# A nanobody against a META domain-containing protein

The starting design is a 112-residue nanobody (VHH) that sits across several strands and a neighbouring loop of its target, a META domain-containing protein from Paracoccaceae. All structures and binding outcomes described here are computed rather than measured.

Target sequence: MRAVAVAVLLSLAGCTGAGAGPEGDWRVVELDGTAIAPADGVTLALADGQATGRSGCNRFTGGYALGSGFTFGPLAATRMACFGRAAELETLFNRVTGQVDGWRREDAALVLMAGARPVLRAVPAESR

Starting design: EVQLVESGGGLVQAGGSLRLSCVASGIDIEDYIIAWYRQPPGNERDWVATILRDFINYADSVKGRFTVSRDNAKNTLYLQMNSLEPEDTATYYCWDQDNDIWGQGTLVTVSS

Predicted structure:
């Protein structure tokens, strides 16, 4: 009777994006008090010292460093013309990421901090 | 349809050099975020470098030895690898971040 092996296999399917640190694939849901809808498509992936994703209609790439806090390095973005809300969100995203100096987790969410002020909130990205 | 095709891999002795190519079709490579990755035998893919226009970033393990360049007329990204070490042995891939498209890779083997 080999019932023990079946239970162990189910527990190994852990979500990598739900680790203790800031690394993972994130969907941004709030930028400095502005709610970000799923249709806005603002994303942030943090892995291997690289920060990548979508800030509005453009995609971005750059670095990040973990020390006593969290710091984005320079970010570069594609040059599509964004209009309306996407342009506003891209401007806000770039300003917010320039202010970040820390992070914390709130349950499954990532919160990026400017001092004591939360400035970016993100949830684990869903399967696409 | 976007496609990326790597070439230029081969066998080289430690201390040697190779230049890899990544030829793109279906996009203008200058306008997209393109990265080099490598997969050592039996290991996961490791980031090597990323380029967008004039922005280039390198992994610490390759800084000073590897150089990314681009020829827009040929729609081709290059990876110049100098001072190669046995730990640089891997299959090298280019990746289009925007479209999530990988090339099929080119094998680099560095003998000690």
């Amino acid at each position: 009777m080999r019932a023990v092996a079946v239970a162990v296999l189910l527990s190994l399917a852990g979500c990598t994006g739900a680790g203790a640190g800031p690394e993972g694939d994130w969907r941004v849901v709030e930028l400095d008090g502005t709610a970000i809808a799923p249709a806005d498509g603002v994303t942030l992936a943090l892995a291997d010292g690289q920060a990548t994703g979508r800030s509005g209609c453009n995609r971005f790439t750059g670095g990040y460093a973990l020390g006593s806090g969290f710091t984005f390095g320079p970010l570069a973005a594609t040059r599509m013309a964004c209009f309306g809300r996407a342009a506003e969100l891209e401007t806000l995203f770039n300003r917010v990421t320039g202010q970040v100096d820390g992070w914390r987790r709130e349950d499954a969410a990532l919160v990026l901090m400017a001092g004591a002020r939360p400035v970016l909130r993100a949830v684990p990205a869903e399967s696409r | 349809e976007v496609q990326l095709v790597e070439s230029g891999g081969g066998l080289v002795q430690a201390g040697g050099s190779l230049r890899l190519s990544c030829v793109a079709s279906g996009i203008d490579i200058e306008d997209y975020i393109i990265a080099w990755y490598r997969q050592p035998p039996g290991n996961e893919r490791d980031w090597v470098a990323t380029i967008l226009r004039d922005f280039i970033n390198y992994a610490d393990s390759v800084k000073g030895r590897f150089t990314v360049s681009r020829d827009n007329a040929k729609n081709t990204l290059y990876l110049q690898m100098n001072s190669l070490e046995p730990e640089d042995t891997a299959t090298y891939y280019c990746w289009d971040q925007d479209n999530d498209i990988w090339g099929q890779g080119t094998l680099v083997t560095v003998s000690s």

Numbering is sequential along each chain, and residues belong to the binder unless assigned to the target. Ile33 of CDR1 lies against target Arg59, Phe60, Thr61 and Thr78. In CDR2, Leu52 and Arg53 follow the target loop from Ala76 to Arg79, while Phe55 spans strand and loop. Thr50 and framework Trp47 both hydrogen-bond to target Gln50. From CDR3, Gln97 and Asp98 reach the strands around target Phe60 and Arg59.

## 1. Position 53

With glutamine in place of Arg53, the candidate ranks lower than the starting design, which remains the baseline. Arginine hydrogen-bonds to the backbone of target Ala77 and rests against target Arg79 despite their like charges. The mutant has no reliable pose, so removing that repulsion does not appear sufficient in itself.

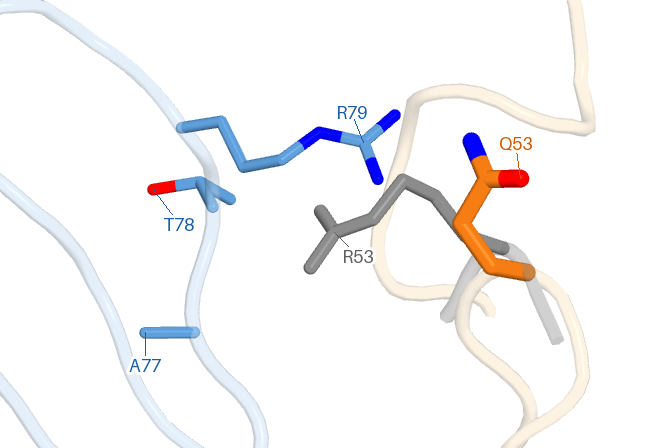
Glutamine in place of Arg53 beside target Ala77, Thr78 and Arg79, with the old side chain gray, the new one orange and target residues blue. The close-ups each come from a single predicted structure, whose polar contacts are dashed; some don't hold up in repeat predictions, and the text doesn't count them.

## 2. Position 98

Asparagine in place of Asp98 is predicted to be advantageous. The salt bridge to target Arg59 gives way to a backbone hydrogen bond, and packing against that arginine persists. The neutral amide is similar in shape to aspartate and may let CDR3 settle more favorably. This candidate becomes the baseline.

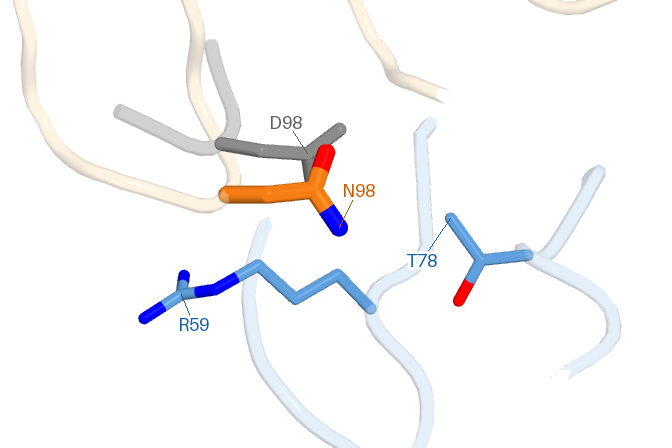
Asparagine in place of Asp98, with target Arg59 and Thr78.

## 3. Position 55

Predicted binding is much weaker with asparagine in place of Phe55. In the baseline, the ring covers target Thr61, Gly62, Pro74 and Ala76, small residues that leave room for a flat nonpolar group. A short amide probably cannot cover this patch, and the candidate cannot be placed with confidence.

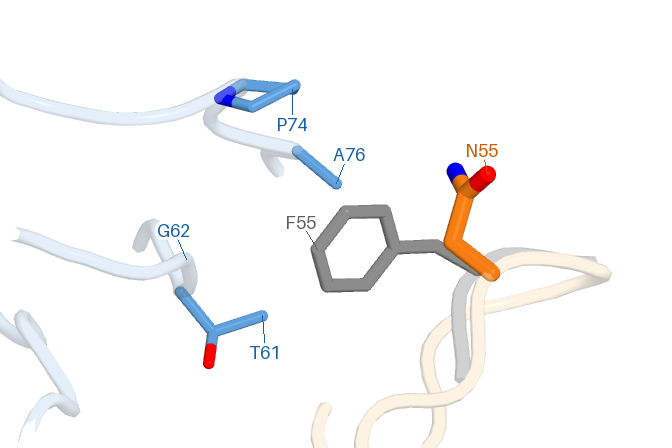
Asparagine in place of Phe55, overlaid on the baseline pose near target Thr61, Gly62, Pro74 and Ala76.

## 4. Positions 50, 53 and 97

Isoleucine in place of both Thr50 and Arg53, with arginine in place of Gln97, ranks far lower. The original residues hydrogen-bond to target Gln50 and the backbones of target Ala77 and Phe60, respectively. Isoleucine side chains cannot form such bonds, but no dependable pose emerges and the three effects cannot be separated.

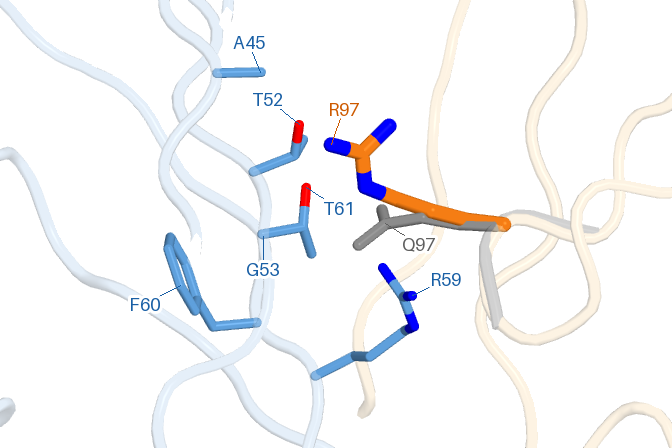
Arginine in place of Gln97, overlaid on the baseline pose near target Thr52, Arg59 and Phe60.

## 5. Positions 33, 50 and 52

Combining phenylalanine in place of Ile33, isoleucine in place of Thr50 and glycine in place of Leu52 is predicted to be severely damaging. The binding geometry becomes uncertain. Glycine removes the side chain that lies along target Ala76 to Thr78, isoleucine lacks threonine's hydroxyl, and phenylalanine may crowd the strand. Any of these could contribute.

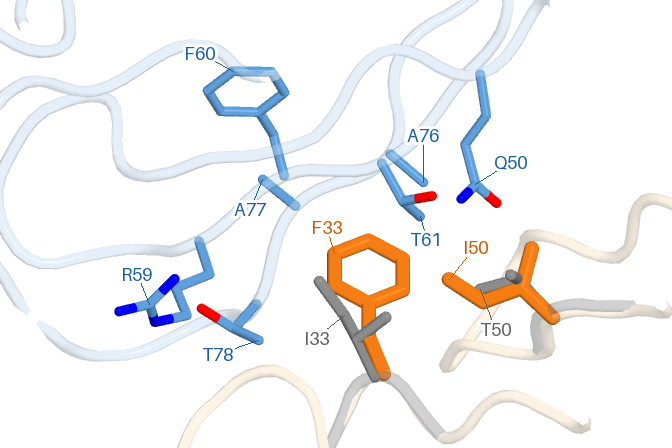
Phenylalanine in place of Ile33 and isoleucine in place of Thr50, overlaid on the baseline pose near target Gln50, Arg59 and Thr61.

## 6. Position 98

Valine in place of Asn98 ranks far lower and yields no trustworthy pose. Although the baseline's hydrogen bond to target Arg59 uses the backbone, the side chain evidently matters. Valine branches close to the main chain and may disturb that geometry.

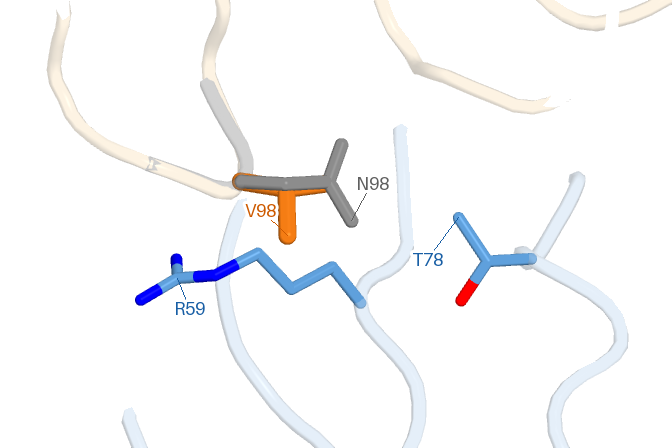
Valine in place of Asn98, overlaid on the baseline pose near target Arg59 and Thr78.

## 7. Position 55

Serine in place of Phe55 makes predicted binding far weaker. The complex is poorly defined, as it is with asparagine here. A small polar side chain presumably leaves the surface between target Thr61 and Ala76 uncovered.

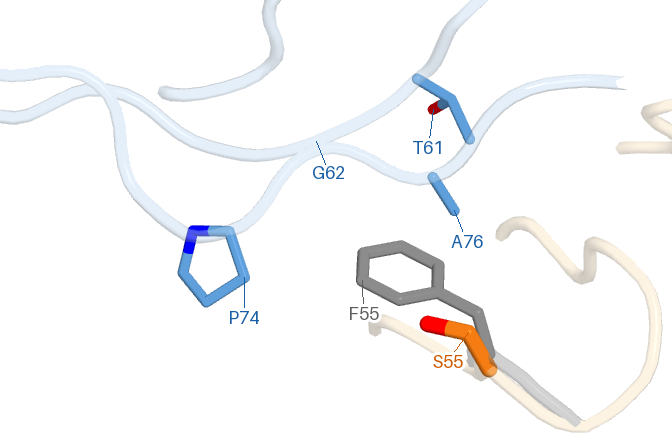
Serine in place of Phe55, overlaid on the baseline pose near target Thr61, Gly62, Pro74 and Ala76.

## 8. Positions 33, 52 and 53

This candidate carries glutamate in place of Ile33 and isoleucine in place of both Leu52 and Arg53, and it ranks far lower. Burying a carboxylate where Ile33 meets target Phe60 and Thr61 could be costly, even beside target Arg59. However, the pose is unresolved, and the loop contacts may also suffer.

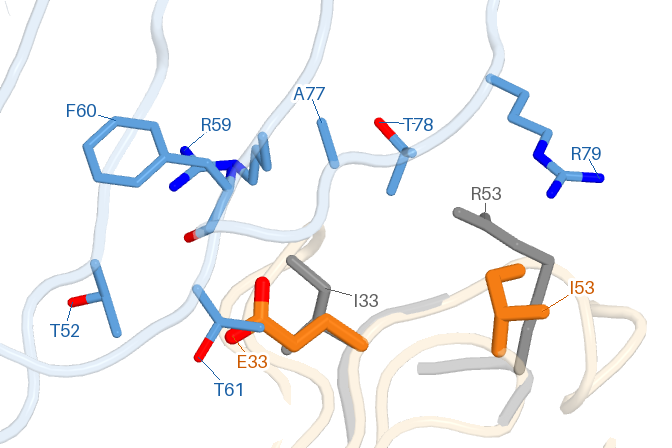
Glutamate in place of Ile33 and isoleucine in place of Arg53, overlaid on the baseline pose near target Arg59, Thr61 and Arg79.

## 9. Positions 53, 55 and 98

Phenylalanine in place of Arg53, tyrosine in place of Phe55 and aspartate in place of Asn98 are together predicted to be highly damaging. Phe53 still meets target Arg79 but loses the hydrogen bond to target Ala77. Tyr55 keeps the ring's contacts except target Pro74, and Asp98 restores the salt bridge to target Arg59. Reversing the earlier gain probably explains part of the decline, but these modest contact changes do not explain its size.

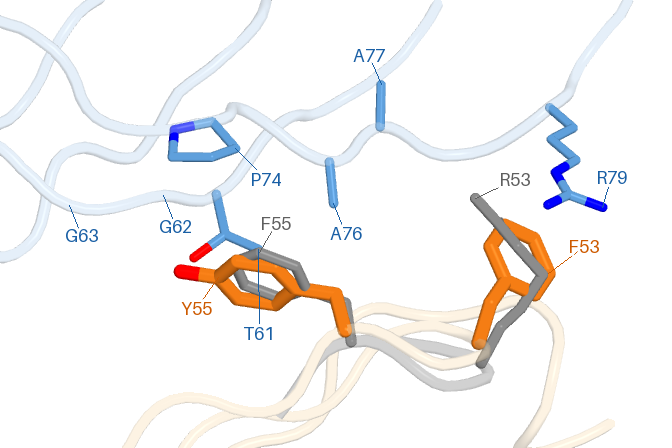
Tyrosine in place of Phe55 and phenylalanine in place of Arg53, near target Thr61, Pro74, Ala76 and Arg79.

## 10. Position 55

With leucine in place of Phe55, the candidate ranks far lower and lacks a credible pose. Nonpolar character alone seems insufficient over target Gly62 and its neighbours, which may require the ring's flatness and reach.

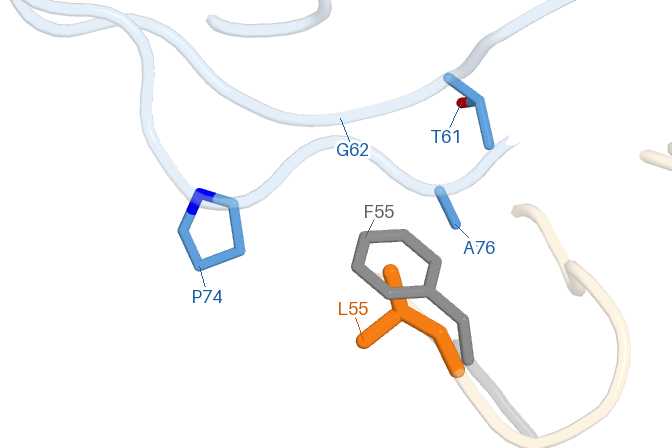
Leucine in place of Phe55, overlaid on the baseline pose near target Thr61, Gly62, Pro74 and Ala76.

## 11. Positions 50, 53 and 97

Predicted binding is much weaker with serine in place of Thr50, threonine in place of Arg53 and tyrosine in place of Gln97. All can hydrogen-bond, but the altered lengths at 53 and 97 may prevent bonding to the target backbone. The placement is too uncertain to confirm this, and no mutation is isolated.

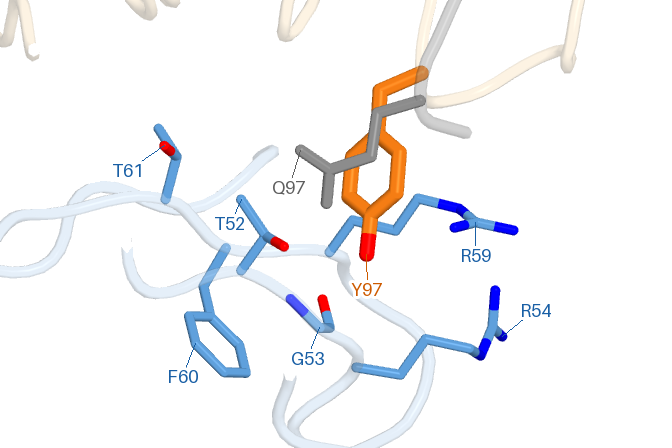
Tyrosine in place of Gln97, near target Thr52, Gly53, Arg59 and Phe60.

## 12. Position 31

Glutamine in place of Asp31 is predicted to be tolerated, with essentially unchanged rank. Either side chain only grazes target Thr78, suggesting that this CDR1 position is peripheral. The mutation is not carried forward.

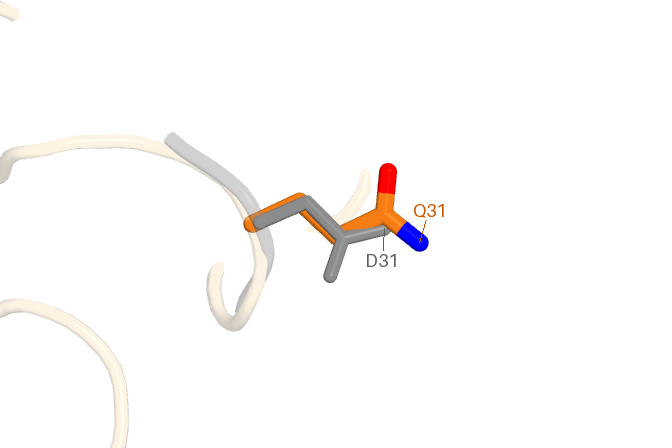
Glutamine in place of Asp31, with no target residue close enough to be drawn.

## 13. Position 55

Tryptophan in place of Phe55 ranks far lower, and its pose is unreliable. The larger ring system may not fit between target Thr61 and Pro74. Together with the smaller replacements, this suggests a requirement for phenylalanine's particular size and shape.

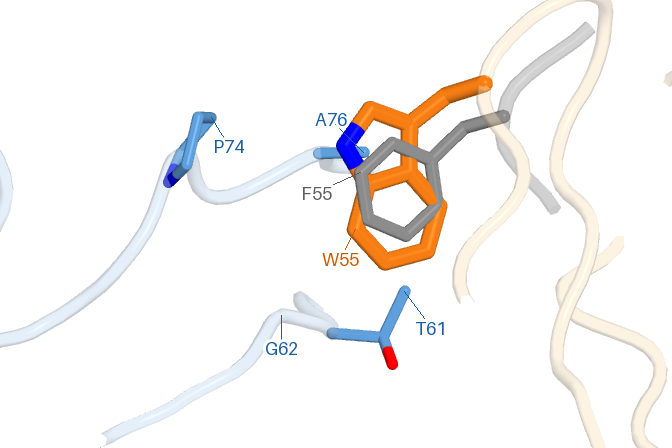
Tryptophan in place of Phe55, with target Thr61, Gly62, Pro74 and Ala76.

## 14. Position 52

Isoleucine in place of Leu52 is predicted to be severely damaging. No convincing complex results, although the residues are isomers. Moving the branch toward the backbone may spoil the fit along target Ala76, Ala77 and Thr78. This mutation alone could therefore account for the outcome of candidate 8.

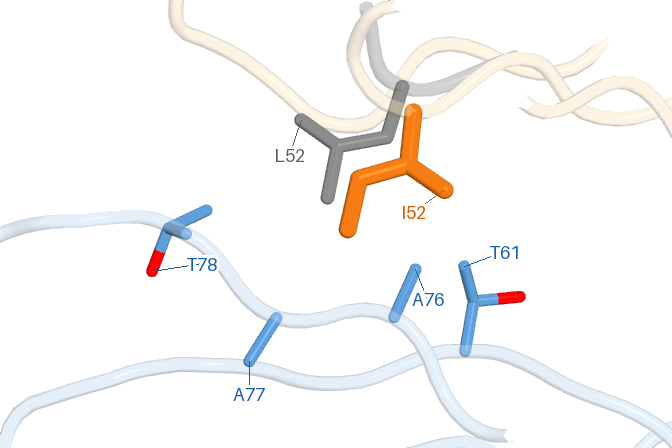
Isoleucine in place of Leu52, overlaid on the baseline pose near target Ala76, Ala77 and Thr78.

## 15. Position 98

Tyrosine in place of Asn98 gives far weaker predicted binding, with no well-defined pose. Given the valine result, the site beside target Arg59 appears to favor the compact polar shape shared by asparagine and aspartate.

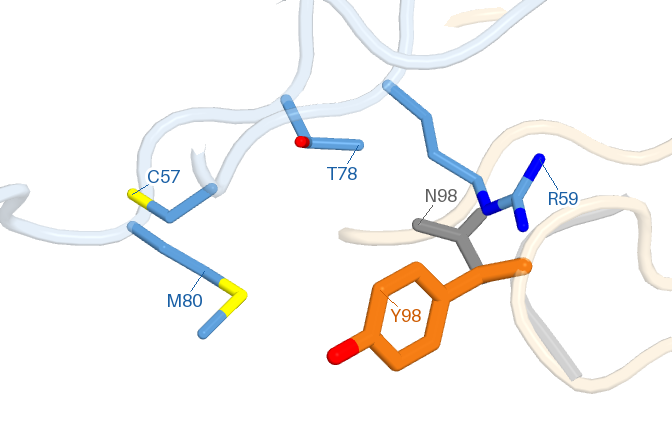
Tyrosine in place of Asn98, overlaid on the baseline pose near target Cys57, Arg59, Thr78 and Met80.

## 16. Positions 29, 32 and 53

With valine in place of Ile29, aspartate in place of Tyr32 and tyrosine in place of Arg53, the candidate ranks higher. Tyr53 lies against target Thr78 and Arg79, and its hydrogen bond goes to the backbone of target Arg79 instead of Ala77. Tyrosine plausibly suits this loop because it removes the charge repulsion while supplying both packing and a hydroxyl.

The pose also shifts. Trp47 gains a backbone hydrogen bond to target Asp48, and Asp46 approaches that same negative charge. The hydrogen bonds from Trp47 and Thr50 to target Gln50 disappear, as does the contact between Phe55 and target Gly62. Positions 29 and 32 make no consistent target contact before or after, but they could reshape CDR1, so tyrosine cannot take sole credit. All three mutations enter the baseline.

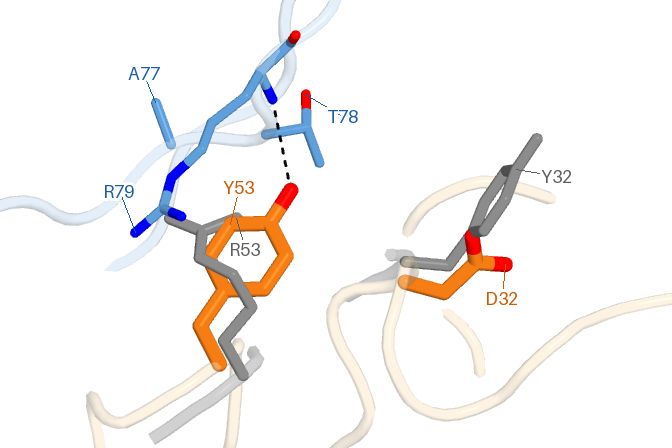
Tyrosine in place of Arg53 and aspartate in place of Tyr32, with target Ala77, Thr78 and Arg79.

## 17. Position 53

Glutamate in place of Tyr53 is predicted to be strongly damaging. Despite its complementary charge, it only brushes target Arg79, giving up tyrosine's packing and hydrogen bond. Close contact with this loop appears to matter more than charge.

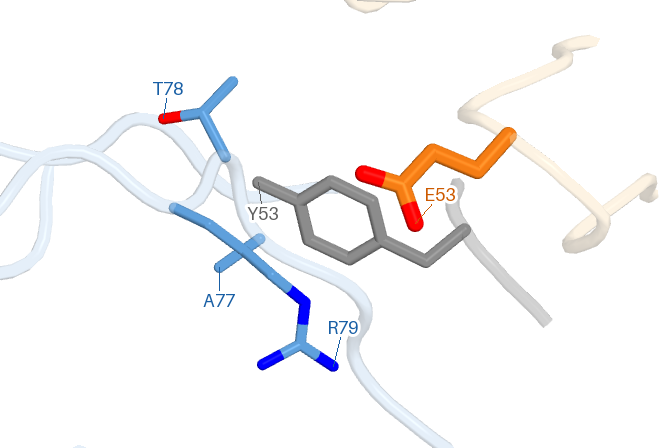
Glutamate in place of Tyr53, with target Ala77, Thr78 and Arg79.

## 18. Position 97

Phenylalanine in place of Gln97 ranks lower. The ring meets target Gly53 and Arg59, whereas glutamine contacts target Thr52 and hydrogen-bonds to the backbone of target Phe60. Elsewhere, Thr50 regains its bond to target Gln50 and Phe55 its contact with target Gly62. Trp47 and Asn98 lose their backbone hydrogen bonds, although Asn98 bonds to target Arg59 in another way. The new contacts apparently do not compensate, and glutamine is retained.

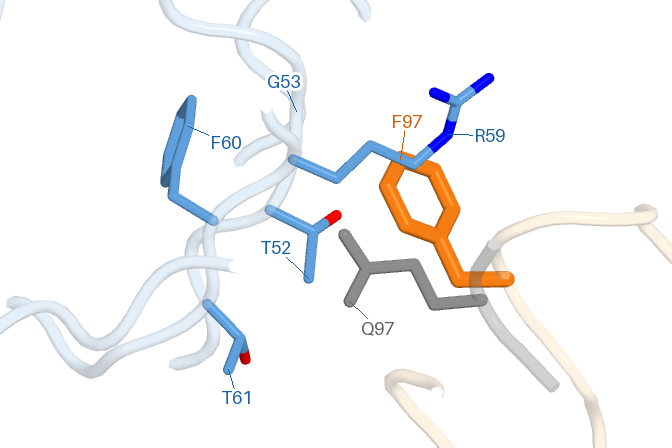
Phenylalanine in place of Gln97, near target Thr52, Gly53, Arg59 and Phe60.

## The final design and what the predictions favor

Candidate 16 is the best overall, differing from the start by Val29, Asp32, Tyr53 and Asn98. It ranks far higher than the starting design, and its interface is predicted with moderate confidence.

Final design: EVQLVESGGGLVQAGGSLRLSCVASGIDVEDDIIAWYRQPPGNERDWVATILYDFINYADSVKGRFTVSRDNAKNTLYLQMNSLEPEDTATYYCWDQNNDIWGQGTLVTVSS

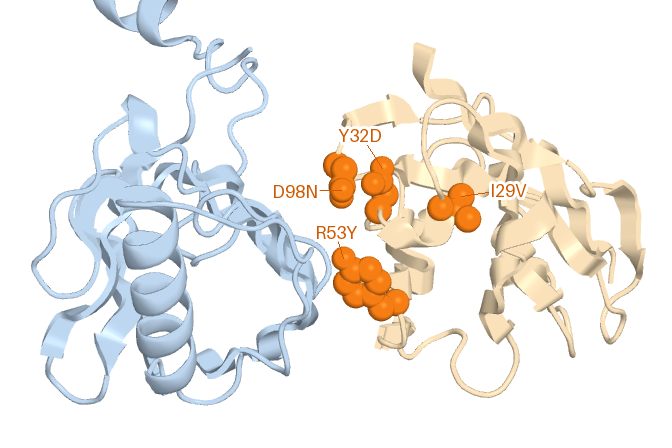
The final complex, with the target pale blue, the binder pale orange and side chains that differ from the start as orange spheres.

The predictions favor closely fitted nonpolar side chains: leucine at 52 along target Ala76 to Thr78, and phenylalanine at 55 over target Thr61 and Ala76. Ile33 and Thr50 adjoin them, although neither is tested alone. Trp47 against target Asp48 and Gln50, and a salt bridge from Asp100 to target Arg128, extend the modelled interface but are untested.

Around this core, the predictions favor neutral hydrogen-bonding residues: glutamine at 97 for the backbone of target Phe60, asparagine at 98 beside target Arg59 and, alongside the CDR1 mutations, tyrosine at 53 against target Arg79. They disfavor even conservative replacements at 52 and 55, an aromatic ring at 97, valine or tyrosine at 98, and acidic residues at 53 or 98, despite the target arginines facing those positions.